# Substitutions in a nanobody designed against a Rhodobacterales sulfurtransferase

The target, a sulfurtransferase from Rhodobacterales: MFNLKALFGTGLDAADAIEKHRNGTITVVDVRDLTEVRTSGLARGALHIPLSSLQKKADPKNPEFITDLHANACIALYCASGARSMAGKRILKKLGYQNVHNIGGLDHWRRAGGVVEAI

The starting nanobody, numbered sequentially rather than by an antibody scheme: QVQLVETGGGLVQAGGSLRLSCATSGFTVRNSGGGWYRQAPGKERELVASITRRGRTNYADSVKGRFTISRDNAKNTISLEMNSLKPDDTAVYYCNIQTLGVGITTNWGQGTQVTVSS

The two are predicted to dock like this:
């Protein structure tokens, strides 16, 4: 079993994110494309924000800003395998978010016991 | 189908108070994120206050301690209580509500004018 903390260097993995998401202290974001989400479902309670839209939807100056991504949010990103989540982390850090974590892919969420909901 | 209506704007003297309301139809505000923005003439639209799906609030530095955002699930509204108003708060105020789903939908009202006289 991979240790996602060692692989991604963030200190927060999918199991940590599931617990924190359940108690409301982290915002989970799925940065995959709509087609992928329609096929696999979405982590329960996650925001679906494709990587291509992430910068504008995380910028409070943009009319499409998503208020769950408030300035002090702790954010966990996942995608299919982790690569888009790494890019998403860089985008959010550039926008000034200080607590952003790459938790890998939807499979990491599922295998850690996270609920996935069909859409 | 989805409709947002801002009310509560108007003319008020500096130091006064106003309460803006954003009434929704066609969807519920329960578990919805939202916020209030403002735009003064010649300025960019700016976020004033926001509320998350779980109820956490955030405010622009210029309004902290004076403005309060709230969500009332029973009345299906998101409101902005504005106290200690200043002429610099003069702007058109817009509410926005974000509904859950695949691809989050952002809905805007038409705006309500707030004018603070000195």
């Amino acid at each position: 079993m991979f240790n996602l903390k060692a692989l991604f260097g963030t200190g927060l993995d999918a199991a940590d994110a599931i617990e924190k998401h359940r108690n409301g202290t982290i915002t989970v974001v799925d940065v995959r494309d709509l087609t992928e989400v329609r096929t696999s479902g979405l982590a329960r309670g996650a925001l679906h924000i494709p990587l291509s839209s992430l910068q504008k939807k995380a910028d409070p100056k943009n009319p499409e800003f998503i208020t769950d991504l408030h300035a002090n949010a702790c954010i966990a990103l996942y995608c299919a395998s982790g690569a888009r989540s790494m890019a998403g982390k860089r985008i959010l850090k550039k926008l000034g978010y200080q607590n952003v974590h790459n938790i890998g892919g939807l499979d990491h969420w599922r295998r850690a016991g996270g609920v996935v909901e069909a859409i | 189908q989805v409709q947002l209506v801002e009310t509560g704007g108007g003319l008020v003297q500096a130091g006064g108070s106003l309460r803006l309301s954003c009434a929704t139809s066609g969807f519920t505000v329960r578990n919805s994120g939202g916020g209030w923005y403002r735009q003064a003439p010649g300025k960019e639209r700016e976020l004033v206050a926001s509320i998350t799906r779980r109820g956490r609030t955030n405010y622009a530095d210029s309004v902290k301690g004076r403005f309060t955002i709230s969500r009332d699930n029973a009345k299906n509204t998101i409101s902005l209580e504005m106290n200690s108003l200043k002429p610099d708060d003069t702007a058109v105020y817009y509410c926005n509500i974000q509904t859950l789903g695949v691809g989050i939908t952002t809905n805007w009202g038409q705006g309500t004018q707030v004018t603070v006289s000195s």

All structures and binding outcomes here are computed predictions, not measurements.

## Round 1: Gly33Val + Gly34Gln + Asn58Thr

In the nanobody's CDR1, Gly33 grazes target Thr67 and Asp68, while Gly34 hydrogen-bonds through its backbone to Thr67. CDR2's Asn58 packs against target His70.

The variant comes out behind in the prediction, so the starting design stays. Val33 reaches Asp68, but Gln34 and Thr58 make no steady contact, and binder Ile51 loses its backbone bond to Thr67. The larger CDR1 side chains may shift the fit.

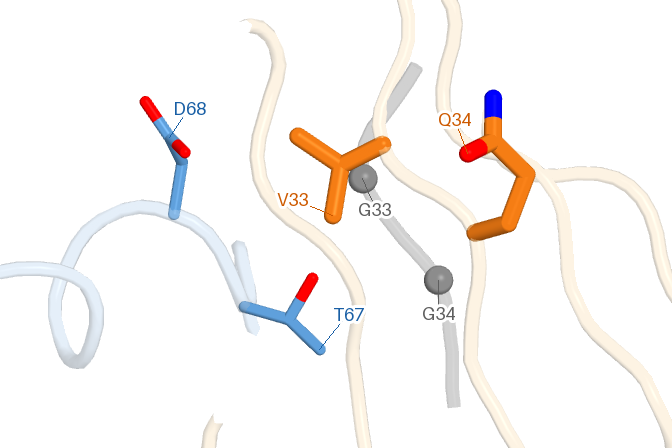
Gly33Val and Gly34Gln beside Thr67 and Asp68, with old side chains gray, new ones orange and target residues blue. Each close-up shows one of several predicted models, with close polar atoms joined by dashes; some don't hold up in repeat predictions, and the text doesn't count them.

## Round 2: Thr52Asn

Thr52, in CDR2, rests against target Asp68.

Asparagine is expected to hurt and is dropped. It still touches Asp68, and binder Ser50 gains a hydrogen bond to target His70, but Ile51's backbone bond and Gln98's packing with target Thr67 disappear. Threonine's shape may seat the loop better.

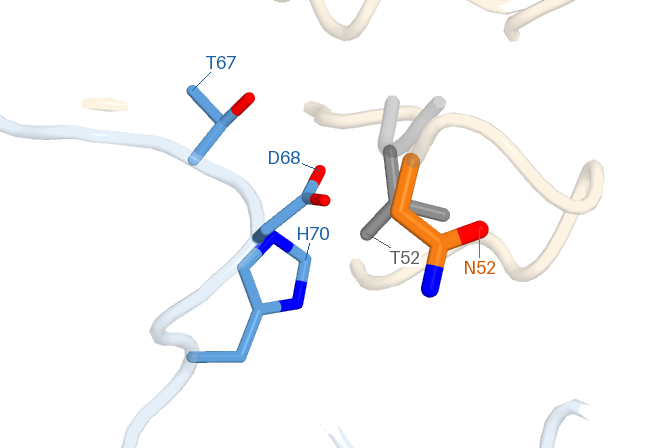
Thr52Asn with target Thr67, Asp68 and His70.

## Round 3: Arg53Lys

CDR2's Arg53 hydrogen-bonds to the target's Gly45 backbone, packs on its Leu47, and holds Asp68 through a salt bridge and a backbone bond.

The prediction is essentially unchanged, and arginine stays. Of those contacts, lysine keeps only the backbone bond to Asp68, suggesting that the arginine side chain contributes less than it appears to.

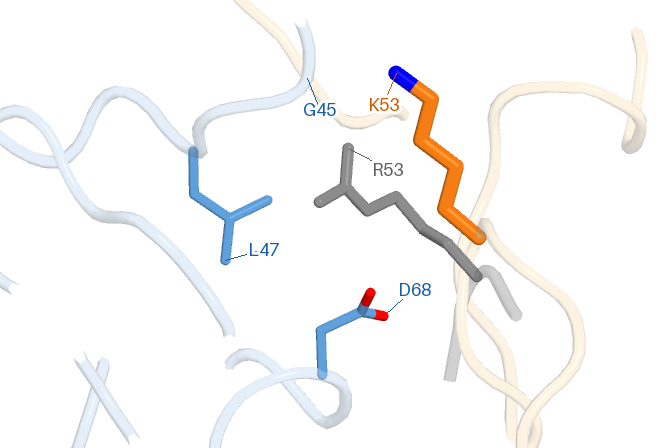
Arg53Lys with target Gly45, Leu47 and Asp68.

## Round 4: Arg56Asn + Thr99Ile + Ile104Ala

CDR2's Arg56 packs on target His70. In CDR3, Thr99 has no steady partner, and Ile104 lies against target Leu47 and Ile66.

This set ties in silico and is not kept. Asn56 and Ile99 make no steady contact, and Ala104 only brushes target Lys57. Binder Leu100 now packs on Ile66, perhaps compensating for the missing isoleucine.

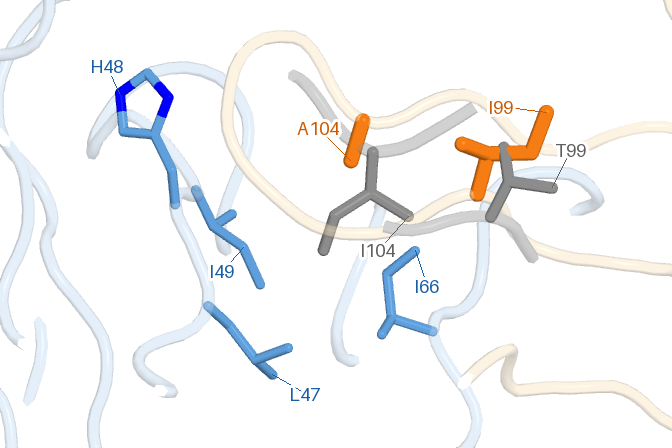
Ile104Ala and Thr99Ile, shown with target Leu47, His48, Ile49 and Ile66.

## Round 5: Gly35Trp + Gln98Trp + Ile104Trp

CDR1's Gly35 skims target Thr67. CDR3's Gln98 hydrogen-bonds to Thr67 and the Phe65 backbone and packs on Ile66 and Thr67, while Ile104 covers target Leu47 and Ile66.

The variant is a far poorer predicted binder, with no reliable docked structure, and is discarded. Three indole rings probably overcrowd this patch, though none can be blamed individually.

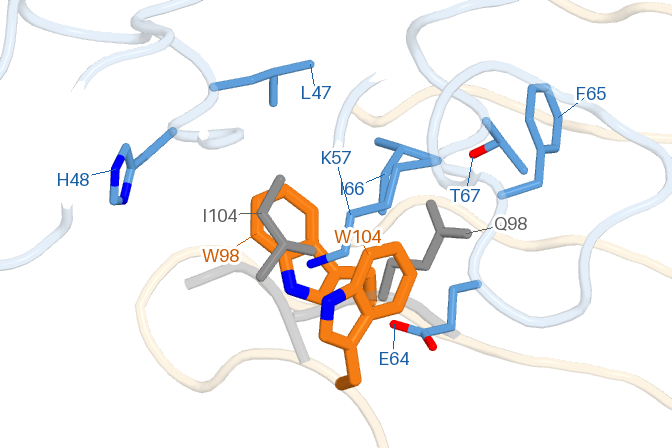
Gln98Trp and Ile104Trp laid onto the earlier design's pose, near target Leu47, Phe65, Ile66 and Thr67.

## Round 6: Gln98Asn

Binder Gln98, which lies along target Phe65, Ile66 and Thr67, is shortened by one methylene.

Asparagine outperforms it in silico, giving a new best design so far. Asn98 still packs on Ile66 and bonds to Thr67's side chain and backbone. Further along CDR3, the backbone of Gly103 and Ile104 now bonds to target His48, and that of Ile104 to Lys57. The shorter amide plausibly lets the loop settle closer while keeping its polar anchor.

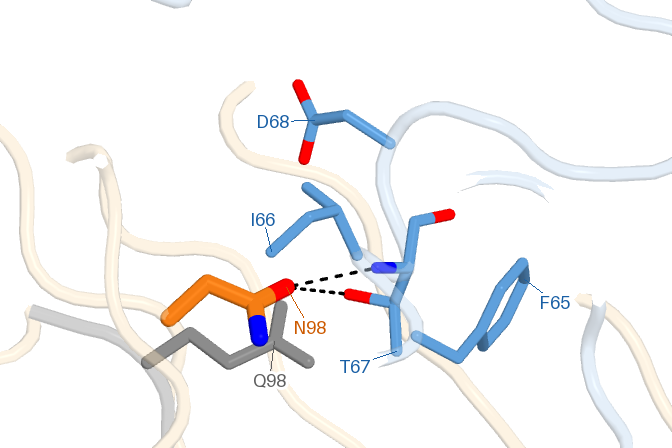
Gln98Asn with target Phe65, Ile66, Thr67 and Asp68.

## Round 7: Gly33Ala

In the design carrying Asn98, Gly33 sits just at the edge of target Thr67 and Asp68.

The alanine version comes out behind in the prediction and is set aside. Its methyl packs on Asp68, but CDR3 loses its backbone bonds to target His48, and binder Thr106 lets go of the Phe65 backbone. A small local gain seems to cost alignment elsewhere.

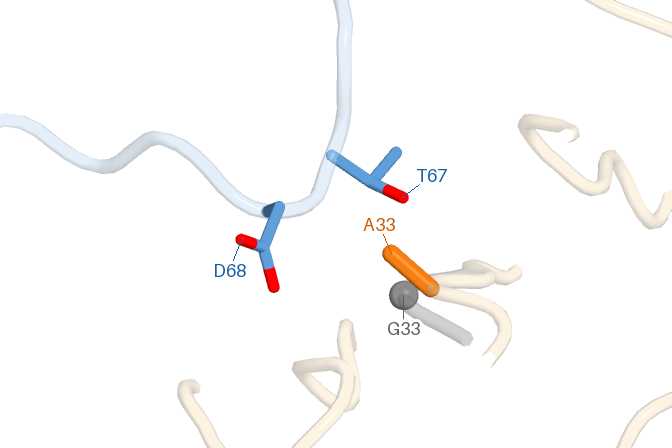
Gly33Ala beside target Thr67 and Asp68.

## Round 8: Gly33Ala + Gly35Asn + Ile104Ala

Both CDR1 glycines have only glancing contact near target Thr67. Ile104 packs on target Leu47 and Ile66, and its backbone bonds to His48 and Lys57.

This combination is a better predicted binder and becomes the best design so far. Asn35 packs against and hydrogen-bonds to Thr67, while Ala33 remains marginal. Ala104 retains the backbone bonds and the Ile66 contact. Binder Arg56 gains bonds to target Ala71 and Asn72, although Gly34 releases Thr67.

Since Gly33Ala alone was unfavorable, Asn35 is a tempting explanation, but it is never tested by itself.

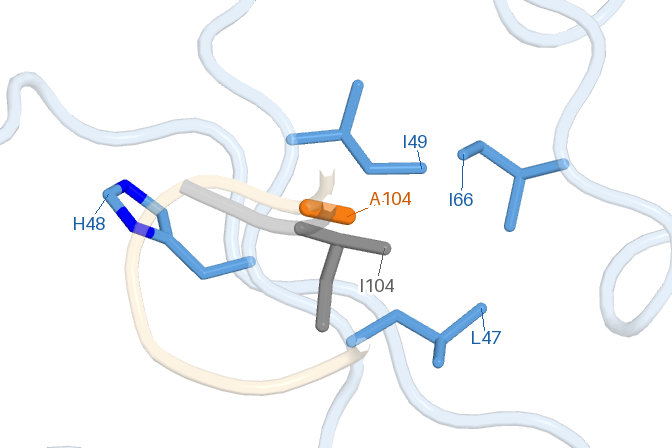
Ile104Ala with target Leu47, His48, Ile49 and Ile66.

## Round 9: Asn58His

By now, CDR2's Asn58 has no steady contact with the target.

Histidine makes no real difference to the prediction and is not adopted. It finds no partner either, as fits a position outside the working interface.

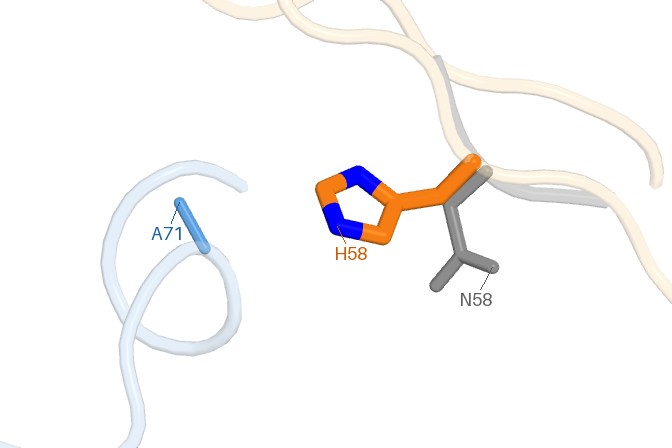
Asn58His near target Ala71.

## Round 10: Gly103His

CDR3's Gly103 hydrogen-bonds through its backbone to target His48.

The variant runs level in silico, so glycine remains. His103 keeps that bond, and the backbones of residues 101 and 103 now pair with His48's backbone. Meanwhile, binder Thr52 and Val102 lose packing on target Asp68 and Leu34, respectively, which may cancel the gain.

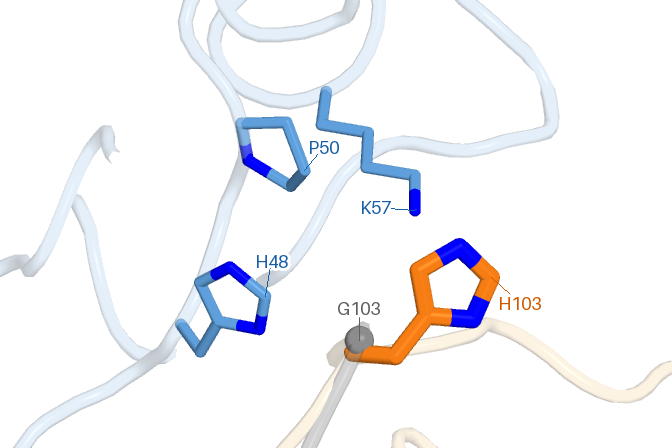
Gly103His with target His48, Pro50 and Lys57.

## Round 11: Ala33Pro + Thr52Val + Leu100Phe

Binder Ala33 grazes target Thr67 and Asp68, Thr52 packs on Asp68, and CDR3's Leu100 spans target Leu47 and Asp68.

Together these substitutions are expected to hurt, and none is kept. Pro33 meets Asp68, Val52 moves to target Ala71, and Phe100 keeps leucine's partners. Binder Asn98 loses its bond to the Phe65 backbone, and Arg56 its bond to Asn72. The extra hydrophobic bulk may displace these polar anchors.

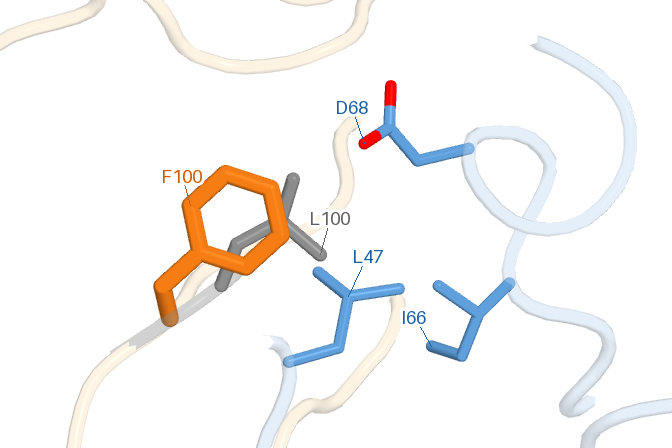
Leu100Phe with target Leu47, Ile66 and Asp68.

## Round 12: Arg54Leu + Arg56Ser + Leu100Val

In CDR2, Arg54 bonds to the target's His21 backbone, and Arg56 to Asn72 and the backbones of Gly24 and Ala71. Leu100 touches target Leu47 and Asp68.

The set underperforms in silico and is dropped. Leu54 and Ser56 have no steady partners, and Val100 reaches only Leu47. Lost reach is a likely cause, which a restored salt bridge from binder Arg53 to Asp68 does not offset.

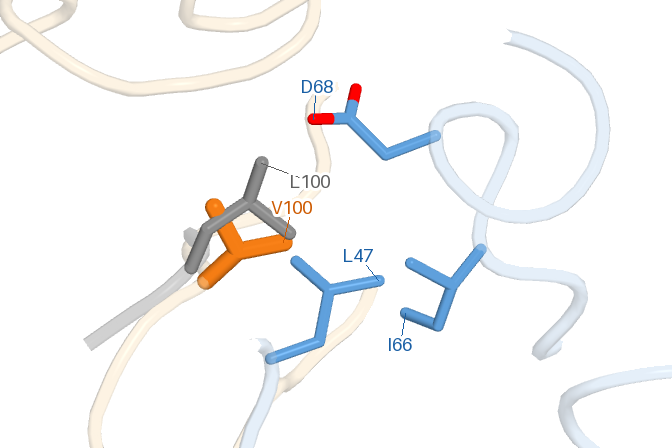
Leu100Val with target Leu47, Ile66 and Asp68.

## Round 13: Ala33Leu + Thr52Val + Val102Phe

Binder Ala33 and Thr52 border target Asp68. CDR3's Val102 nestles against a hydrophobic patch formed by target Leu34, Val37 and Ile119.

This variant falls far behind in the prediction and is rejected. With no dependable pose, its contacts cannot be read, but crowding at positions 33 or 102 is plausible.

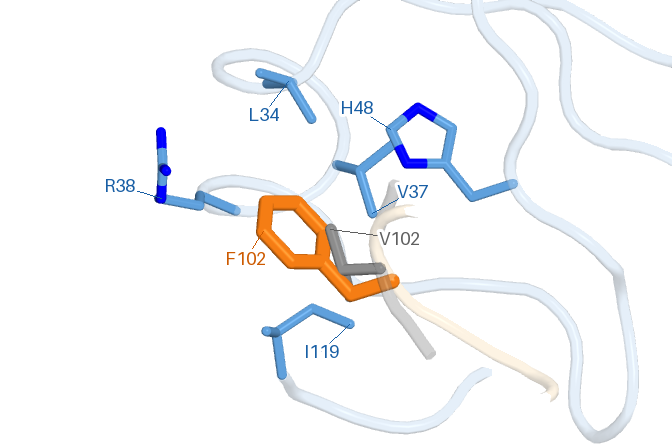
Val102Phe with target Leu34, Val37, Arg38 and Ile119.

## Round 14: Ser50Ile + Arg56Asn + Asn98Asp

CDR2's Ser50 brushes target Thr67, Arg56 bonds to Gly24, Ala71 and Asn72, and Asn98 anchors CDR3 on target Phe65 through Thr67.

The trio is expected to hurt badly and is discarded. No convincing complex emerges. Aspartate lacks the amide hydrogens that can donate to backbone carbonyls and puts negative charge near target Asp68, though the other substitutions may matter too.

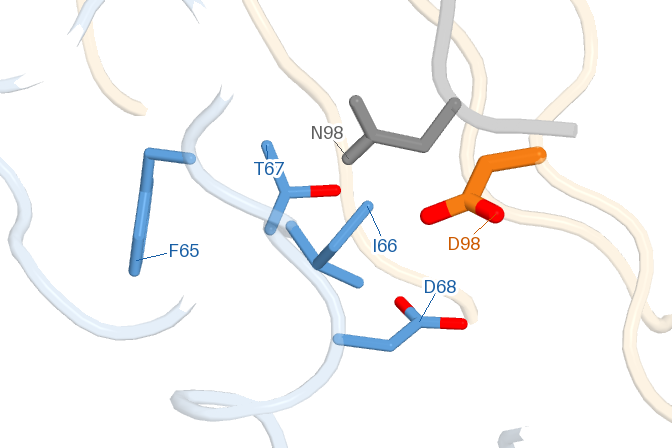
Asn98Asp with target Phe65, Ile66, Thr67 and Asp68.

## Round 15: Arg54Asn + Asn58His + Thr99Ile

Binder Arg54 bonds to the target's His21 backbone, whereas Asn58 and Thr99 have no steady partners.

The variant comes out ahead in the prediction and is now the best design so far. None of the new side chains holds the target steadily, so contacts do not explain the gain. Asn58His alone was neutral, and Thr99Ile belonged to a neutral set. An effect on loop shape is possible.

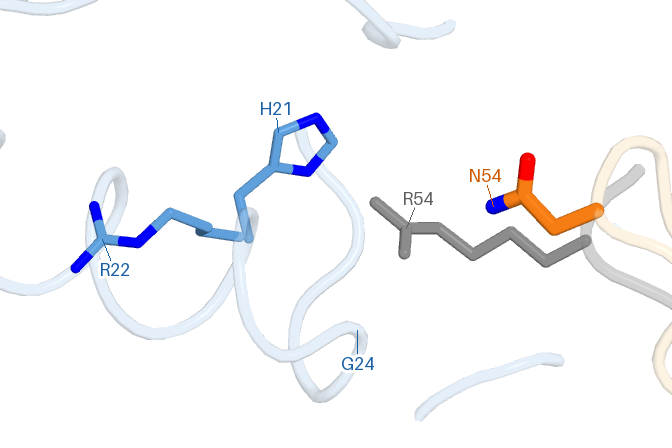
Arg54Asn near target His21, Arg22 and Gly24.

## Round 16: Asn96Lys + Asn98Gly + Val102Leu

In CDR3, Asn96 skims target Pro63, Asn98 bonds to Phe65 and Thr67, and Val102 packs on Leu34, Val37 and Ile119.

The result is a much poorer predicted binder, lacking a trustworthy pose, and is not kept. Removing the amide at 98 is a natural suspect, but the larger residues at 96 and 102 could also interfere.

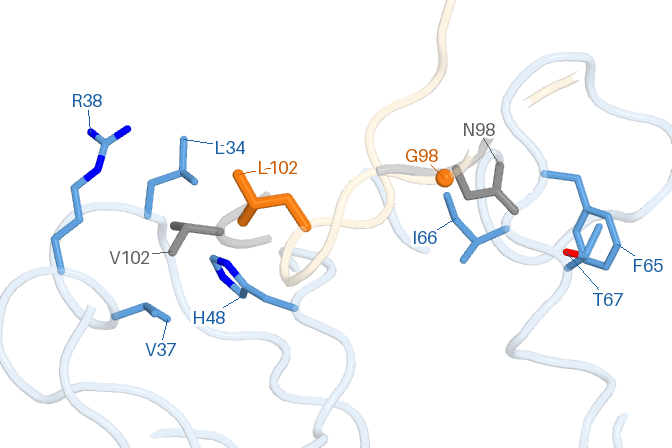
Val102Leu and Asn98Gly laid onto the earlier design's pose, with target Leu34, Val37, Phe65 and Thr67.

## Round 17: Ala33Gly + Asn35Gly + Ala104Ile

These substitutions restore the starting residues. Ala33 grazes target Thr67 and Asp68, Asn35 bonds to Thr67, and Ala104 touches Ile66 while its backbone bonds to His48 and Lys57.

The reversal underperforms heavily in silico and is dropped. Both glycines hardly engage the target, Ile104 loses the His48 bond, and binder Arg56 releases target Asn72. Gly34 regains Thr67, evidently not enough. This supports the round 8 trio as a group without separating its members.

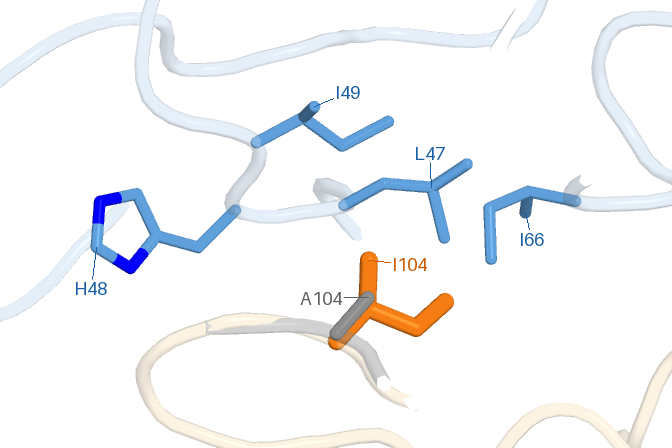
Ala104Ile with target Leu47, His48, Ile49 and Ile66.

## Round 18: Thr52Ile + Leu100Tyr + Thr105Arg

Binder Thr52 packs on target Asp68, Leu100 on Leu47 and Asp68, and CDR3's Thr105 brushes Ile66.

This is a poorer predicted binder, so the best design so far stands. Tyr100 adds a hydrogen bond to Asp68, Ile52 shifts to target Ala71, and Arg105 makes only glancing contact. Binder Asn98 loses its bonds to the Phe65 and Thr67 backbones, and Arg53 its bond to Asp68. As in round 11, bulk at 52 and 100 seems to loosen existing anchors.

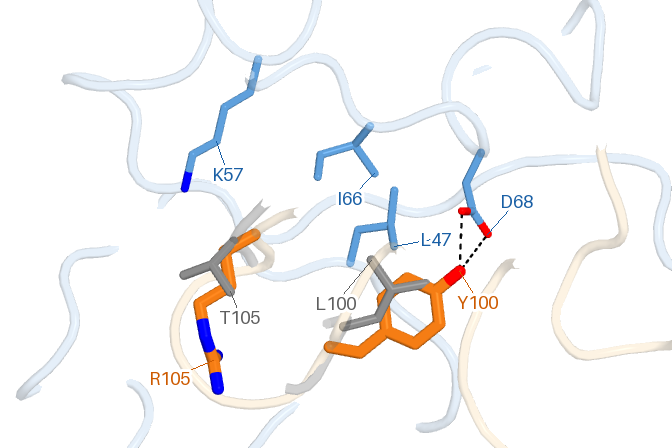
Leu100Tyr and Thr105Arg with target Leu47, Lys57, Ile66 and Asp68.

## Round 19: Arg53Tyr + Gly101Ser + Gly103Pro

Binder Arg53 bonds to target Gly45 and Asp68. In CDR3, Gly101 skims target His48, and Gly103's backbone bonds to it.

The variant comes out far behind in the prediction and is rejected. Tyr53 and Ser101 scarcely reach the target. Pro103 packs on target Leu34, His48 and Pro50 but loses the hydrogen bond. Proline has no backbone NH and stiffens the loop, which may explain part of the drop.

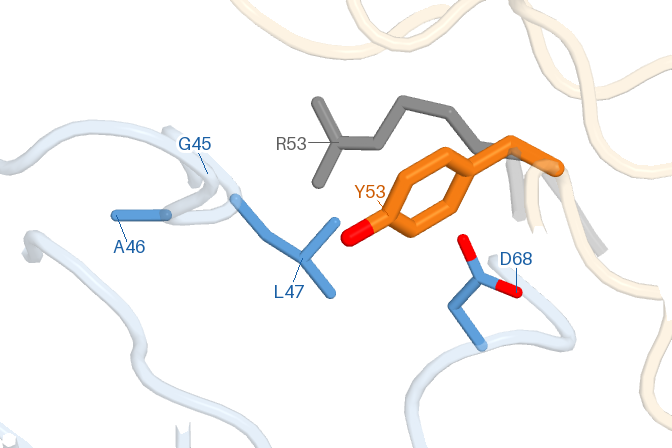
Arg53Tyr with target Gly45, Ala46, Leu47 and Asp68.

## What this target wants from a binder

The best design overall comes from round 15 and carries Gly33Ala + Gly35Asn + Arg54Asn + Asn58His + Gln98Asn + Thr99Ile + Ile104Ala. It is a far better predicted binder than the start, with a confidently modelled interface.

Its sequence: QVQLVETGGGLVQAGGSLRLSCATSGFTVRNSAGNWYRQAPGKERELVASITRNGRTHYADSVKGRFTISRDNAKNTISLEMNSLKPDDTAVYYCNINILGVGATTNWGQGTQVTVSS

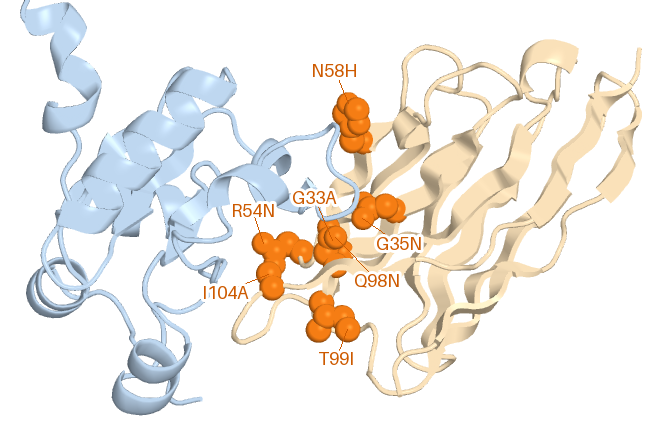
The final complex, with the target pale blue, the binder pale orange and side chains that differ from the start as orange spheres.

The predictions favor short, neutral hydrogen-bonding side chains around target Phe65 to Thr67. Asn98 is the only improvement isolated by a single substitution, while Asn35 is supported as part of a group. Binder Thr106 and Trp108 extend this contact along target Pro63 to Phe65.

In CDR3, the predictions favor an available backbone at 103 and 104 for target His48 and Lys57, with histidine tolerated at 103 and alanine retained at 104. Moderate aliphatic side chains suit the hydrophobic spots: Leu100 on target Leu47, and Val102 on Leu34, Val37 and Ile119. In CDR2, they favor Thr52 beside target Asp68, arginine or lysine at 53, and, more tentatively, Arg56 reaching target Gly24 and Asn72.

Added bulk at 33, 52, 100 or 102, loss of the amide at 98, and proline at 103 call for caution, although most of that evidence comes from combined substitutions. New packing repeatedly fares poorly in the predictions when it costs established hydrogen bonds.